# Mutating a minibinder against a bacterial N-acetyltransferase domain-containing protein

The target was an N-acetyltransferase domain-containing protein from bacteria.

Target sequence: MSFIIRPFNIDTDIPDTTVLTIELGYPTTEAQITQRMKAIQEAPDYHTFVAVADHKVIGYIGINKQLAWELDDTYFKIQALVVKQEYRKEGVGAALIQHTEAFAIAQGATYLLVNSGNRAERTAAHRFYQNQGFEPKSTGFKKML

Starting binder: NSYQEKVGAKTYNRILLAAALYIKYYRKAKKGDEEGAKKLDEVIKEVKKFTPEELEVFKALLPELSQ

Predicted complex (target, then binder):
């Protein structure tokens, strides 16, 4: 199937992005998504790319550049990867990852990091990321404040 | 994507990586990094093997990945 990958456009992509976010399991509204995306656009080092087929956003990836205290290396963290259910297994997720790899390499980053936190989708998500060259690495800890 | 249809998905991904590496090593070479300059020469040698259509796609990707 044919699709393109381009940067997110707040003027056109909010409706489809809202639907995708609801499909990911996060009830939300267009007003809420607009507010979040405005903040993301203003934040340095945050980037959002979309996959588009038939004039519709069918997937998106949200990433941000990370610095480290102990090394001069930089890396990118994948914070969201969503593909519309009817377009899964069409290579859309892999293409979004490949575009992100190219973007990160061009920016001088040395690796990508993703946290796969959804236990219900853990096996499928792990296999997908391992097929993309990711390795499991660490345990995360969360403390509510 | 029209370029992916023009050259095929496997070839498109190869060109995408070449464009990313070109930008990375060009920036390193510009800063005087000798290893970067050597890697840039390797990327340029690979790009010289591109067909005219592949080179067109490569050039189109450079500004997108540089931002």
């Amino acid at each position: 199937m044919s699709f393109i990958i381009r940067p997110f456009n707040i003027d056109t992509d909010i409706p489809d992005t809202t639907v995708l976010t609801i499909e990911l399991g996060y009830p939300t509204t267009e007003a809420q998504i607009t507010q979040r995306m405005k903040a993301i656009q203003e934040a340095p080092d945050y980037h959002t790319f979309v996959a588009v087929a038939d004039h519709k956003v069918i997937g998106y990836i949200g990433i941000n550049k990370q610095l480290a205290w102990e090394l001069d290396d930089t890396y990118f963290k994948i914070q969201a990867l969503v593909v519309k259910q009817e377009y899964r297994k069409e290579g859309v997720g892999a293409a979004l990852i490949q575009h992100t790899e190219a973007f990160a390499i061009a920016q001088g980053a040395t690796y990508l990091l993703v946290n796969s936190g959804n236990r219900a989708e853990r096996t499928a998500a792990h296999r997908f990321y391992q097929n993309q060259g990711f390795e499991p690495k660490s345990t995360g800890f969360k403390k509510m404040l | 994507n029209s370029y992916q249809e023009k050259v095929g998905a496997k070839t498109y991904n190869r060109i995408l990586l070449a464009a990313a590496l070109y930008i990375k090593y060009y920036r390193k070479a510009k800063k005087g990094d000798e290893e970067g300059a050597k890697k840039l020469d390797e990327v340029i040698k690979e790009v010289k093997k591109f067909t005219p259509e592949e080179l067109e796609v490569f050039k189109a990707l450079l500004p997108e990945l540089s931002q």

All structures and outcomes here were computed by a predictive model, and none was checked by experiment.

## Variant 1: Leu16Gln/Gln67Lys

Leu16Gln/Gln67Lys ranked about level with the starting design, which remained the incumbent, meaning the best design so far. The start had no reliably predicted position on the target, so there were no old contacts to compare. In the variant, Gln16 in binder helix 2 rested against target Ala102, while Lys67 at the binder's C-terminus grazed target His47, Phe103 and Gln107. These contacts brought no clear gain.

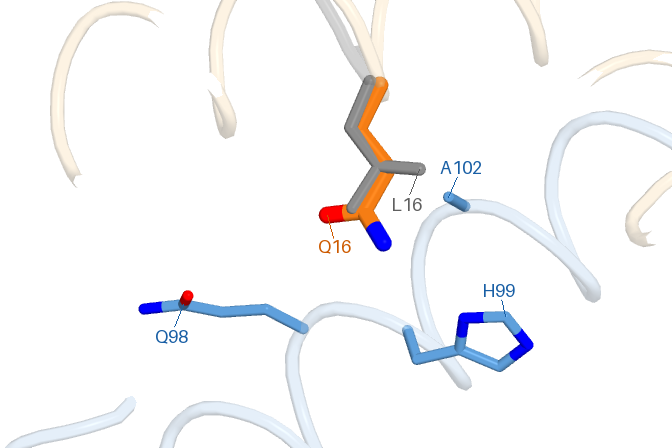
Leu16Gln near target Gln98, His99 and Ala102, with the old side chain in gray, the new one in orange and target residues in blue. Only one of the repeated predictions is pictured each time, with dashes for its possible hydrogen bonds; the discussion ignores those that don't recur across predictions.

## Variant 2: Glu5Asp/Ala20Tyr

Glu5Asp/Ala20Tyr was computed to be unfavorable. It shortened an acidic side chain in binder helix 1 and replaced a methyl group in helix 2 with a large aromatic ring. Neither this variant nor the incumbent was placed with confidence, so contacts could not explain the decline.

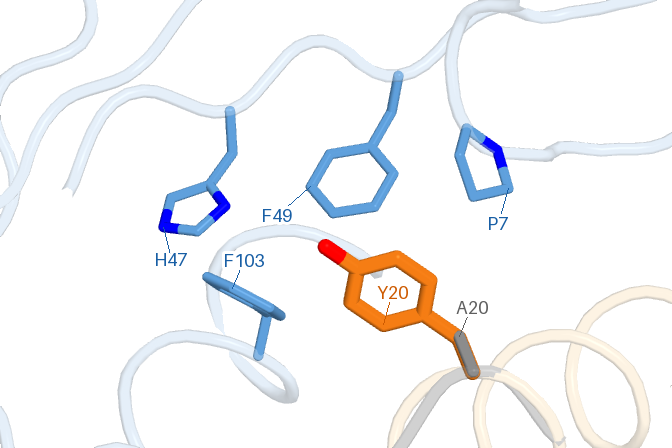
Ala20Tyr with target Pro7, His47, Phe49 and Phe103, the old binder superimposed on the new pose.

## Variant 3: Ala20Glu

Ala20Glu ranked worse than the starting design. As a single mutation, it showed that a longer, negatively charged side chain suited binder position 20 less well than alanine. The pose remained uncertain, leaving it open whether size or charge was responsible.

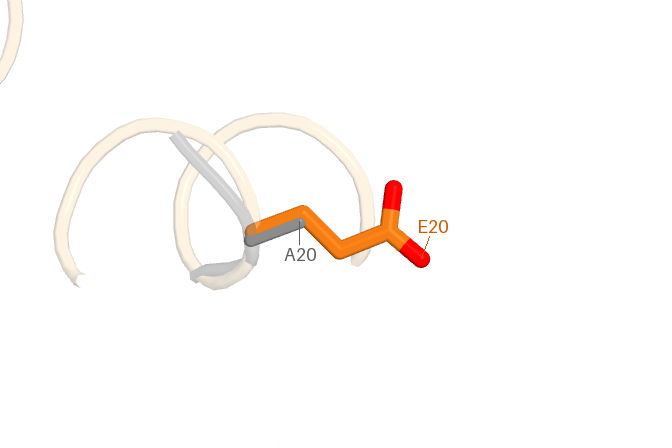
Ala20Glu, with the old binder superimposed on the new pose and no target residue near enough to draw.

## Variant 4: Ile23Leu/Leu65Ile

With Ile23Leu/Leu65Ile, predicted affinity fell. Both mutations, in binder helices 2 and 4 respectively, kept size and hydrophobicity while moving the side chain's branch point. Shape may therefore have mattered at one or both positions, but there was no dependable pose to show how.

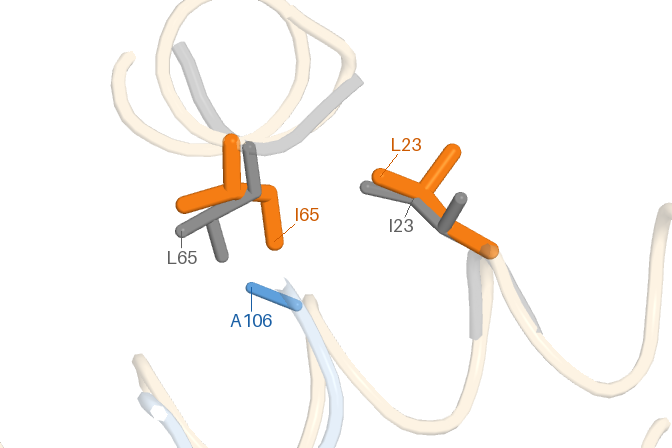
Leu65Ile and Ile23Leu with target Ala106, the old binder overlaid on the new pose.

## Variant 5: Ala20Phe/Arg27Val

Ala20Phe/Arg27Val weakened the modelled interaction. It made binder helix 2 more hydrophobic and removed a positive charge, yet the binder still had no settled placement. Every enlargement of residue 20 so far had accompanied a decline, although Arg27Val could have contributed here.

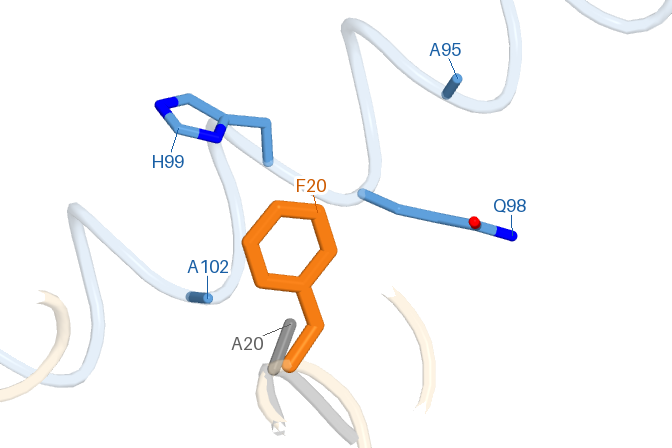
Ala20Phe with target Ala95, Gln98, His99 and Ala102, the old binder overlaid on the new pose.

## Variant 6: Ala20Gly/Arg27Asn

Ala20Gly/Arg27Asn ranked better and became the incumbent, so both mutations were carried forward. The binder now had a credible pose, with helix 2 lying along a target helix. Binder Gly20 lightly touched target Ala102, Ile105 and Ala106, and binder Asn27 just reached Ala106.

Glycine usually costs helix stability, but its lack of a side chain can let two helices approach closely. That reading fitted the declines seen with tyrosine, glutamate and phenylalanine at this position. It remained an inference, because neither Ala20Gly nor Arg27Asn was tried alone.

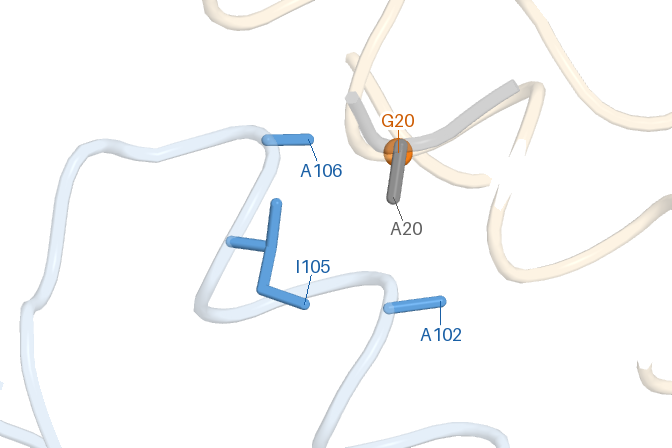
Ala20Gly beside target Ala102, Ile105 and Ala106.

## Variant 7: Ser66Tyr

Ser66Tyr lowered predicted affinity sharply relative to the new incumbent. Ser66, in binder helix 4, had made only glancing contact with target Gln107, and with tyrosine the binder could no longer be placed reliably. The loss of so light a contact seemed too little to explain the drop. Possibly the ring did not fit the space available.

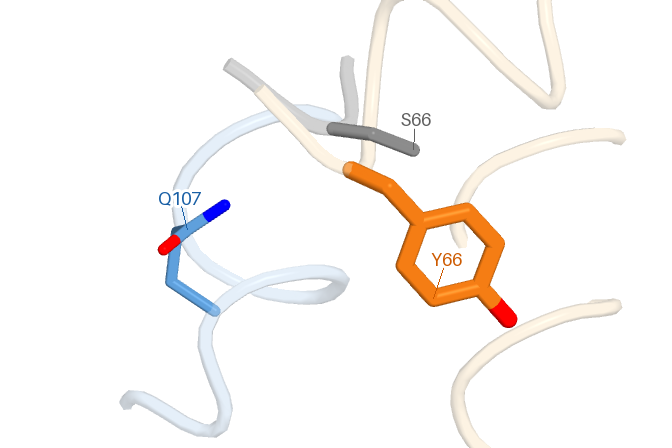
Ser66Tyr next to target Gln107.

## Variant 8: Ser66Thr

Ser66Thr left the modelled interaction essentially unchanged, and the incumbent kept its serine. Binder Thr66 brushed target Gln107 just as Ser66 had. Threonine retains the hydroxyl and adds only a methyl group, which suggested that this position accepted a small increase in bulk.

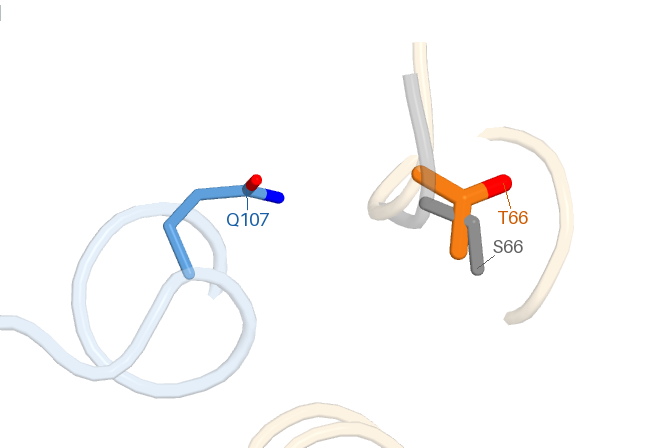
Ser66Thr next to target Gln107.

## Variant 9: Ile23Val/Lys24Pro

Ile23Val/Lys24Pro was computed to be strongly unfavorable. In the incumbent, binder Ile23 sat against target Ala106 and binder Lys24 against target Ile105, whereas the variant had no trustworthy pose. Valine has less reach than isoleucine, and proline both removes lysine's long aliphatic stem and interrupts helical hydrogen bonding. A distorted helix 2 was a plausible cause, but the two effects could not be separated.

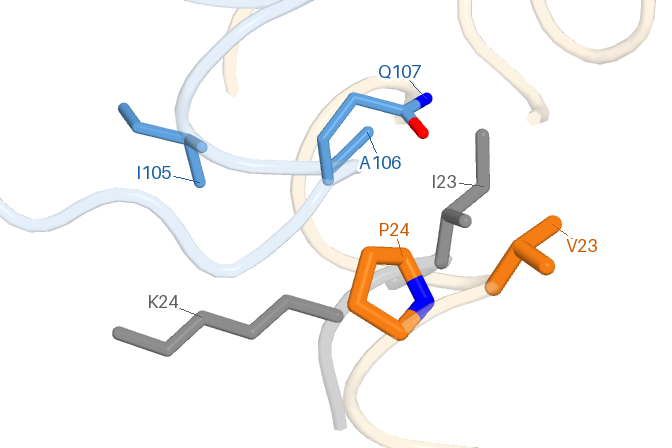
Lys24Pro and Ile23Val with target Ile105, Ala106 and Gln107, the variant superimposed on the earlier design's pose.

## Variant 10: Leu16Asn

Leu16Asn ranked far worse. Binder Leu16 had nestled against target Gln98 and Ala102, and with asparagine the placement became uncertain. A short polar side chain probably covered this patch poorly, and asparagine is also a weak helix former. Polarity alone was a less convincing explanation, since the longer glutamine had reached Ala102 in variant 1, albeit in a different background.

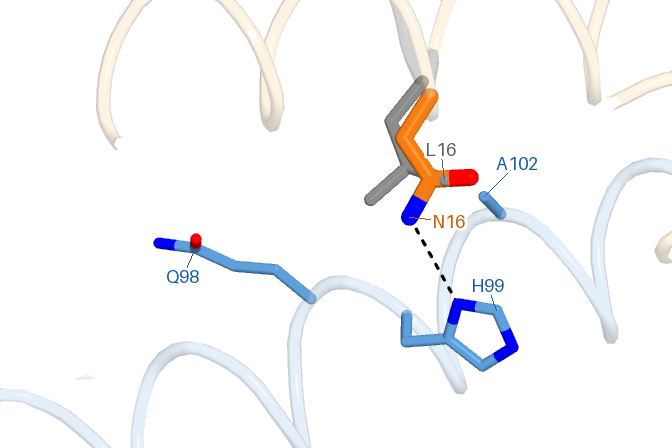
Leu16Asn near target Gln98, His99 and Ala102.

## Variant 11: Lys24Thr/Gln67Thr

Under Lys24Thr/Gln67Thr, the modelled interaction got much weaker. Binder Lys24 had leaned on target Ile105, and binder Gln67 had skimmed target His47 and Phe103. The variant lacked a well-defined pose. Threonine is short and branches next to the backbone, so it may have been a poor substitute for lysine's flexible chain. Both replacements of Lys24 came with a second mutation, however, so its importance was only suggested.

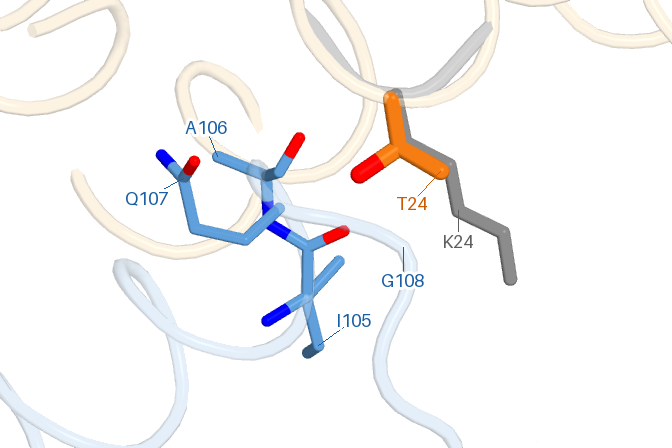
Lys24Thr with target Ile105, Ala106, Gln107 and Gly108, the variant overlaid on the earlier design's pose.

## Variant 12: Leu16Gln/Ile23Ala

Leu16Gln/Ile23Ala produced a large fall in predicted affinity. It replaced the hydrophobic binder side chains that had met target Gln98 and Ala102 (Leu16) and target Ala106 (Ile23), and confidence in the pose was lost. Thinning the nonpolar face of helix 2 was a likely reason. The neutral result in variant 1 did not clear Leu16Gln, because that comparison involved another partner mutation and an incumbent without a settled pose.

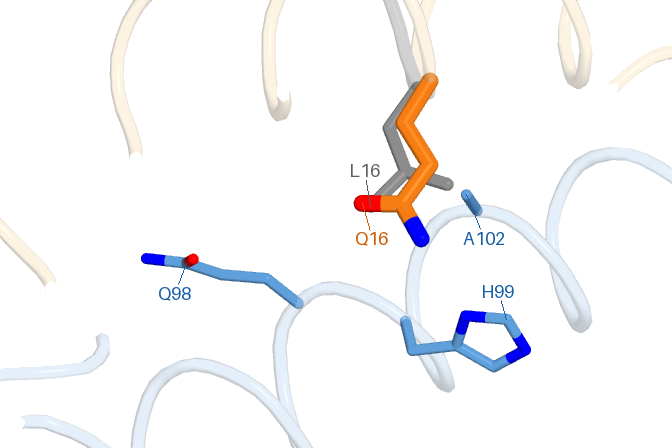
Leu16Gln with target Gln98, His99 and Ala102, the variant overlaid on the earlier design's pose.

## Variant 13: Leu65Phe

Leu65Phe was computed to be highly unfavorable. Leu65, in binder helix 4, had fitted against target Ala102 and Phe103 while its backbone hydrogen-bonded to target Gln107. With phenylalanine, no reliable arrangement emerged. Both residues are hydrophobic, so the larger, flat ring was probably a poor match in shape. The decline in variant 4, which included Leu65Ile, was compatible with that view.

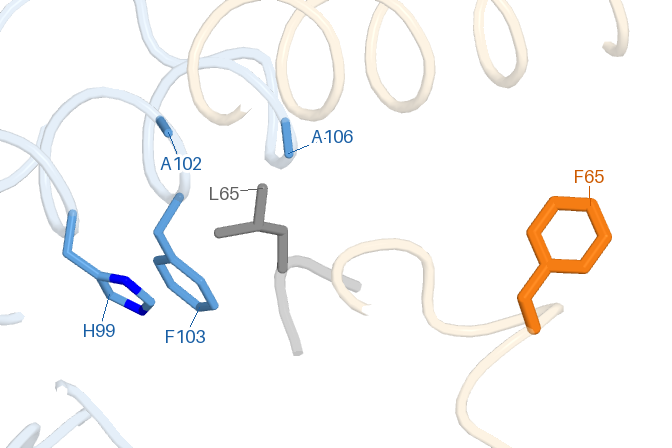
Leu65Phe with target His99, Ala102, Phe103 and Ala106, the variant superimposed on the earlier design's pose.

## Variant 14: Gln67Glu

Gln67Glu ranked worse than the incumbent. Binder Gln67 had been in marginal contact with target His47 and Phe103, and with glutamate the pose became doubtful. The two side chains are nearly the same shape, which pointed to the added negative charge, although the contacts revealed no specific repulsion.

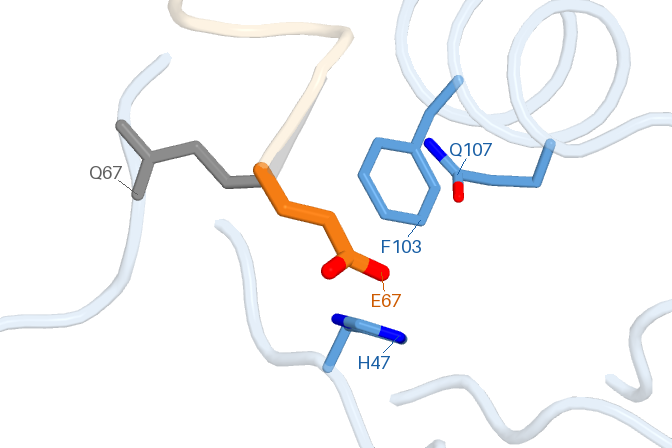
Gln67Glu near target His47, Phe103 and Gln107.

## Variant 15: Gln4Arg

With Gln4Arg, predicted affinity rose, and the variant became the incumbent. Gln4, in binder helix 1, had only grazed target Phe3, whereas Arg4 lay firmly against it. Arginine's long chain and flat, positively charged end are well suited to aromatic neighbors, which may explain the gain. Binder Glu5 lost its packing against target Ser2, but the net effect was still favorable.

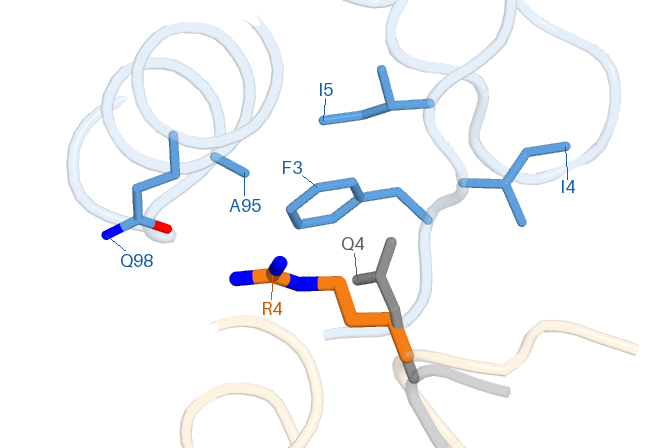
Gln4Arg with target Phe3, Ile4, Ile5, Ala95 and Gln98.

## Variant 16: Ser2Asn/Leu17Arg

Ser2Asn/Leu17Arg strengthened the modelled interaction, and both mutations passed into the incumbent. In the binder's N-terminal loop, Ser2 had hydrogen-bonded to the backbone of target Phe3. Asn2 instead formed a hydrogen bond with target Ser2 and rested against target Ile4.

In binder helix 2, Leu17 had scarcely reached target Ile105, while Arg17 made substantial contact with it. Arginine can lay its aliphatic stem over a hydrophobic residue and leave its charge in solvent. Both positions gained packing, so either or both could have supplied the improvement.

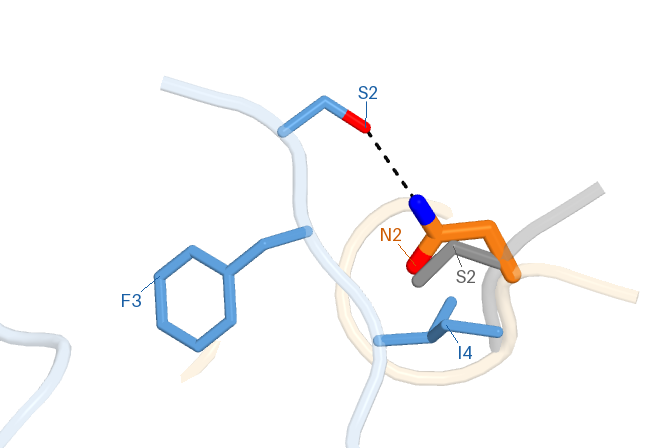
Binder mutation Ser2Asn beside target Ser2, Phe3 and Ile4.

## Variant 17: Asn13Val

Asn13Val made no appreciable difference to the ranking and was not kept. Asn13, in binder helix 2, had both lain against target Gln98 and hydrogen-bonded to it. Val13 preserved only the packing. The hydrogen bond may have been worth little, as is common where water competes for polar groups, or valine's nonpolar contact may have made up for it.

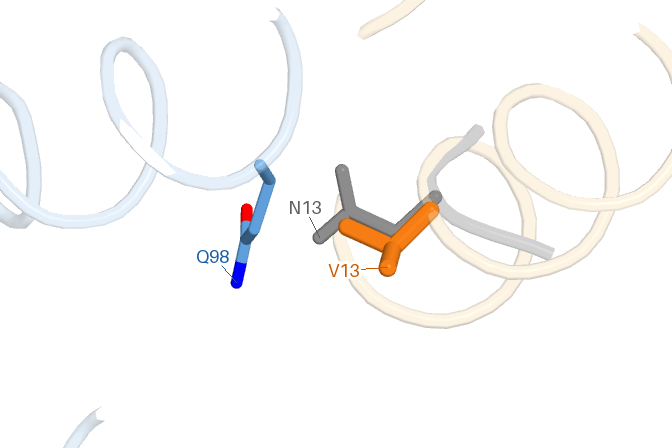
Asn13Val beside target Gln98.

## Variant 18: Lys30Ala/Leu65Phe

Lys30Ala/Leu65Phe ranked far worse. Lys30, in binder helix 2, had no consistent contact with the target, while binder Leu65 had still met target Ala102 and Phe103 and made its backbone hydrogen bond to Gln107. The variant could not be positioned with any certainty. Leu65Phe was the likelier cause, having produced a large drop alone in variant 13.

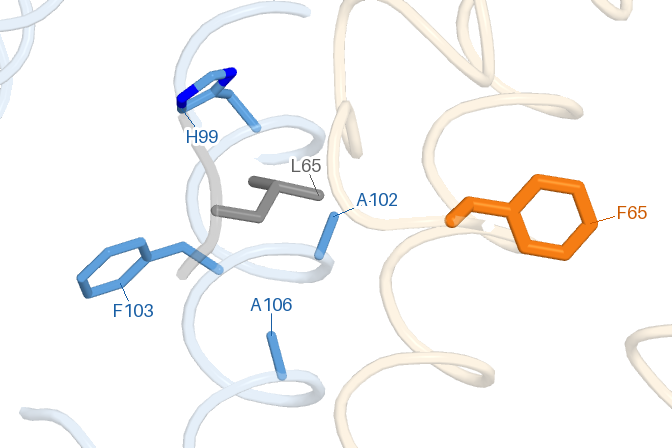
Leu65Phe with target His99, Ala102, Phe103 and Ala106, the double mutant overlaid on the earlier design's pose.

## The final design: Ser2Asn/Gln4Arg/Leu17Arg/Ala20Gly/Arg27Asn

The best design overall was variant 16, which ranked far better than the start and had a confidently predicted interface.

Final binder: NNYREKVGAKTYNRILRAAGLYIKYYNKAKKGDEEGAKKLDEVIKEVKKFTPEELEVFKALLPELSQ

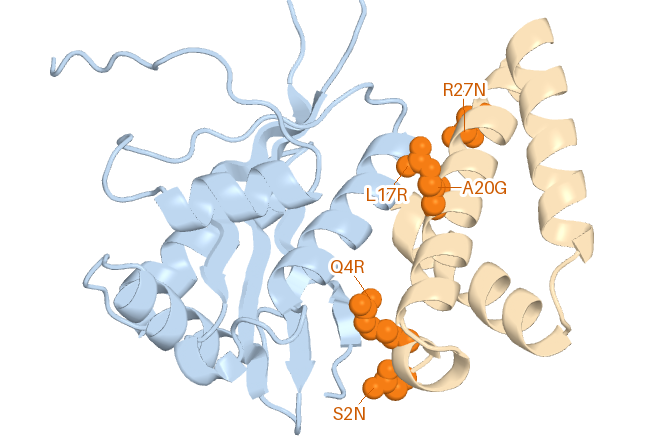
The whole final complex, with the target in pale blue, the binder in pale orange and side chains that differ from the start as orange spheres.

## What this target wanted from a binder

The predictions favored a closely fitting, largely nonpolar surface against the target helix spanning Gln98 to Gln107. Binder Leu16 covered target Gln98 and Ala102, binder Ile23 met Ala106, and binder Arg17, Leu21 and Lys24 gathered around Ile105. Binder Leu65 added packing against target Ala102 and Phe103 and a backbone hydrogen bond to Gln107, with binder Gln67 also resting on Phe103. A minimal residue appeared to suit binder position 20, although glycine was only tested together with Asn27. At binder position 13, asparagine and valine served about equally against target Gln98.

At the target's N-terminus, the predictions favored arginine over glutamine at binder position 4, against target Phe3. Polar side chains completed this patch in the final design, where binder Asn2 and Glu5 hydrogen-bonded to target Ser2 and Asn2 also contacted target Ile4.

The clearest binder changes to avoid, each computed to be unfavorable alone, were asparagine at 16, glutamate at 20 or 67, phenylalanine at 65 and tyrosine at 66. Aromatic rings at 20 and replacements of Ile23 or Lys24 also ranked worse, though they were only tried alongside other mutations.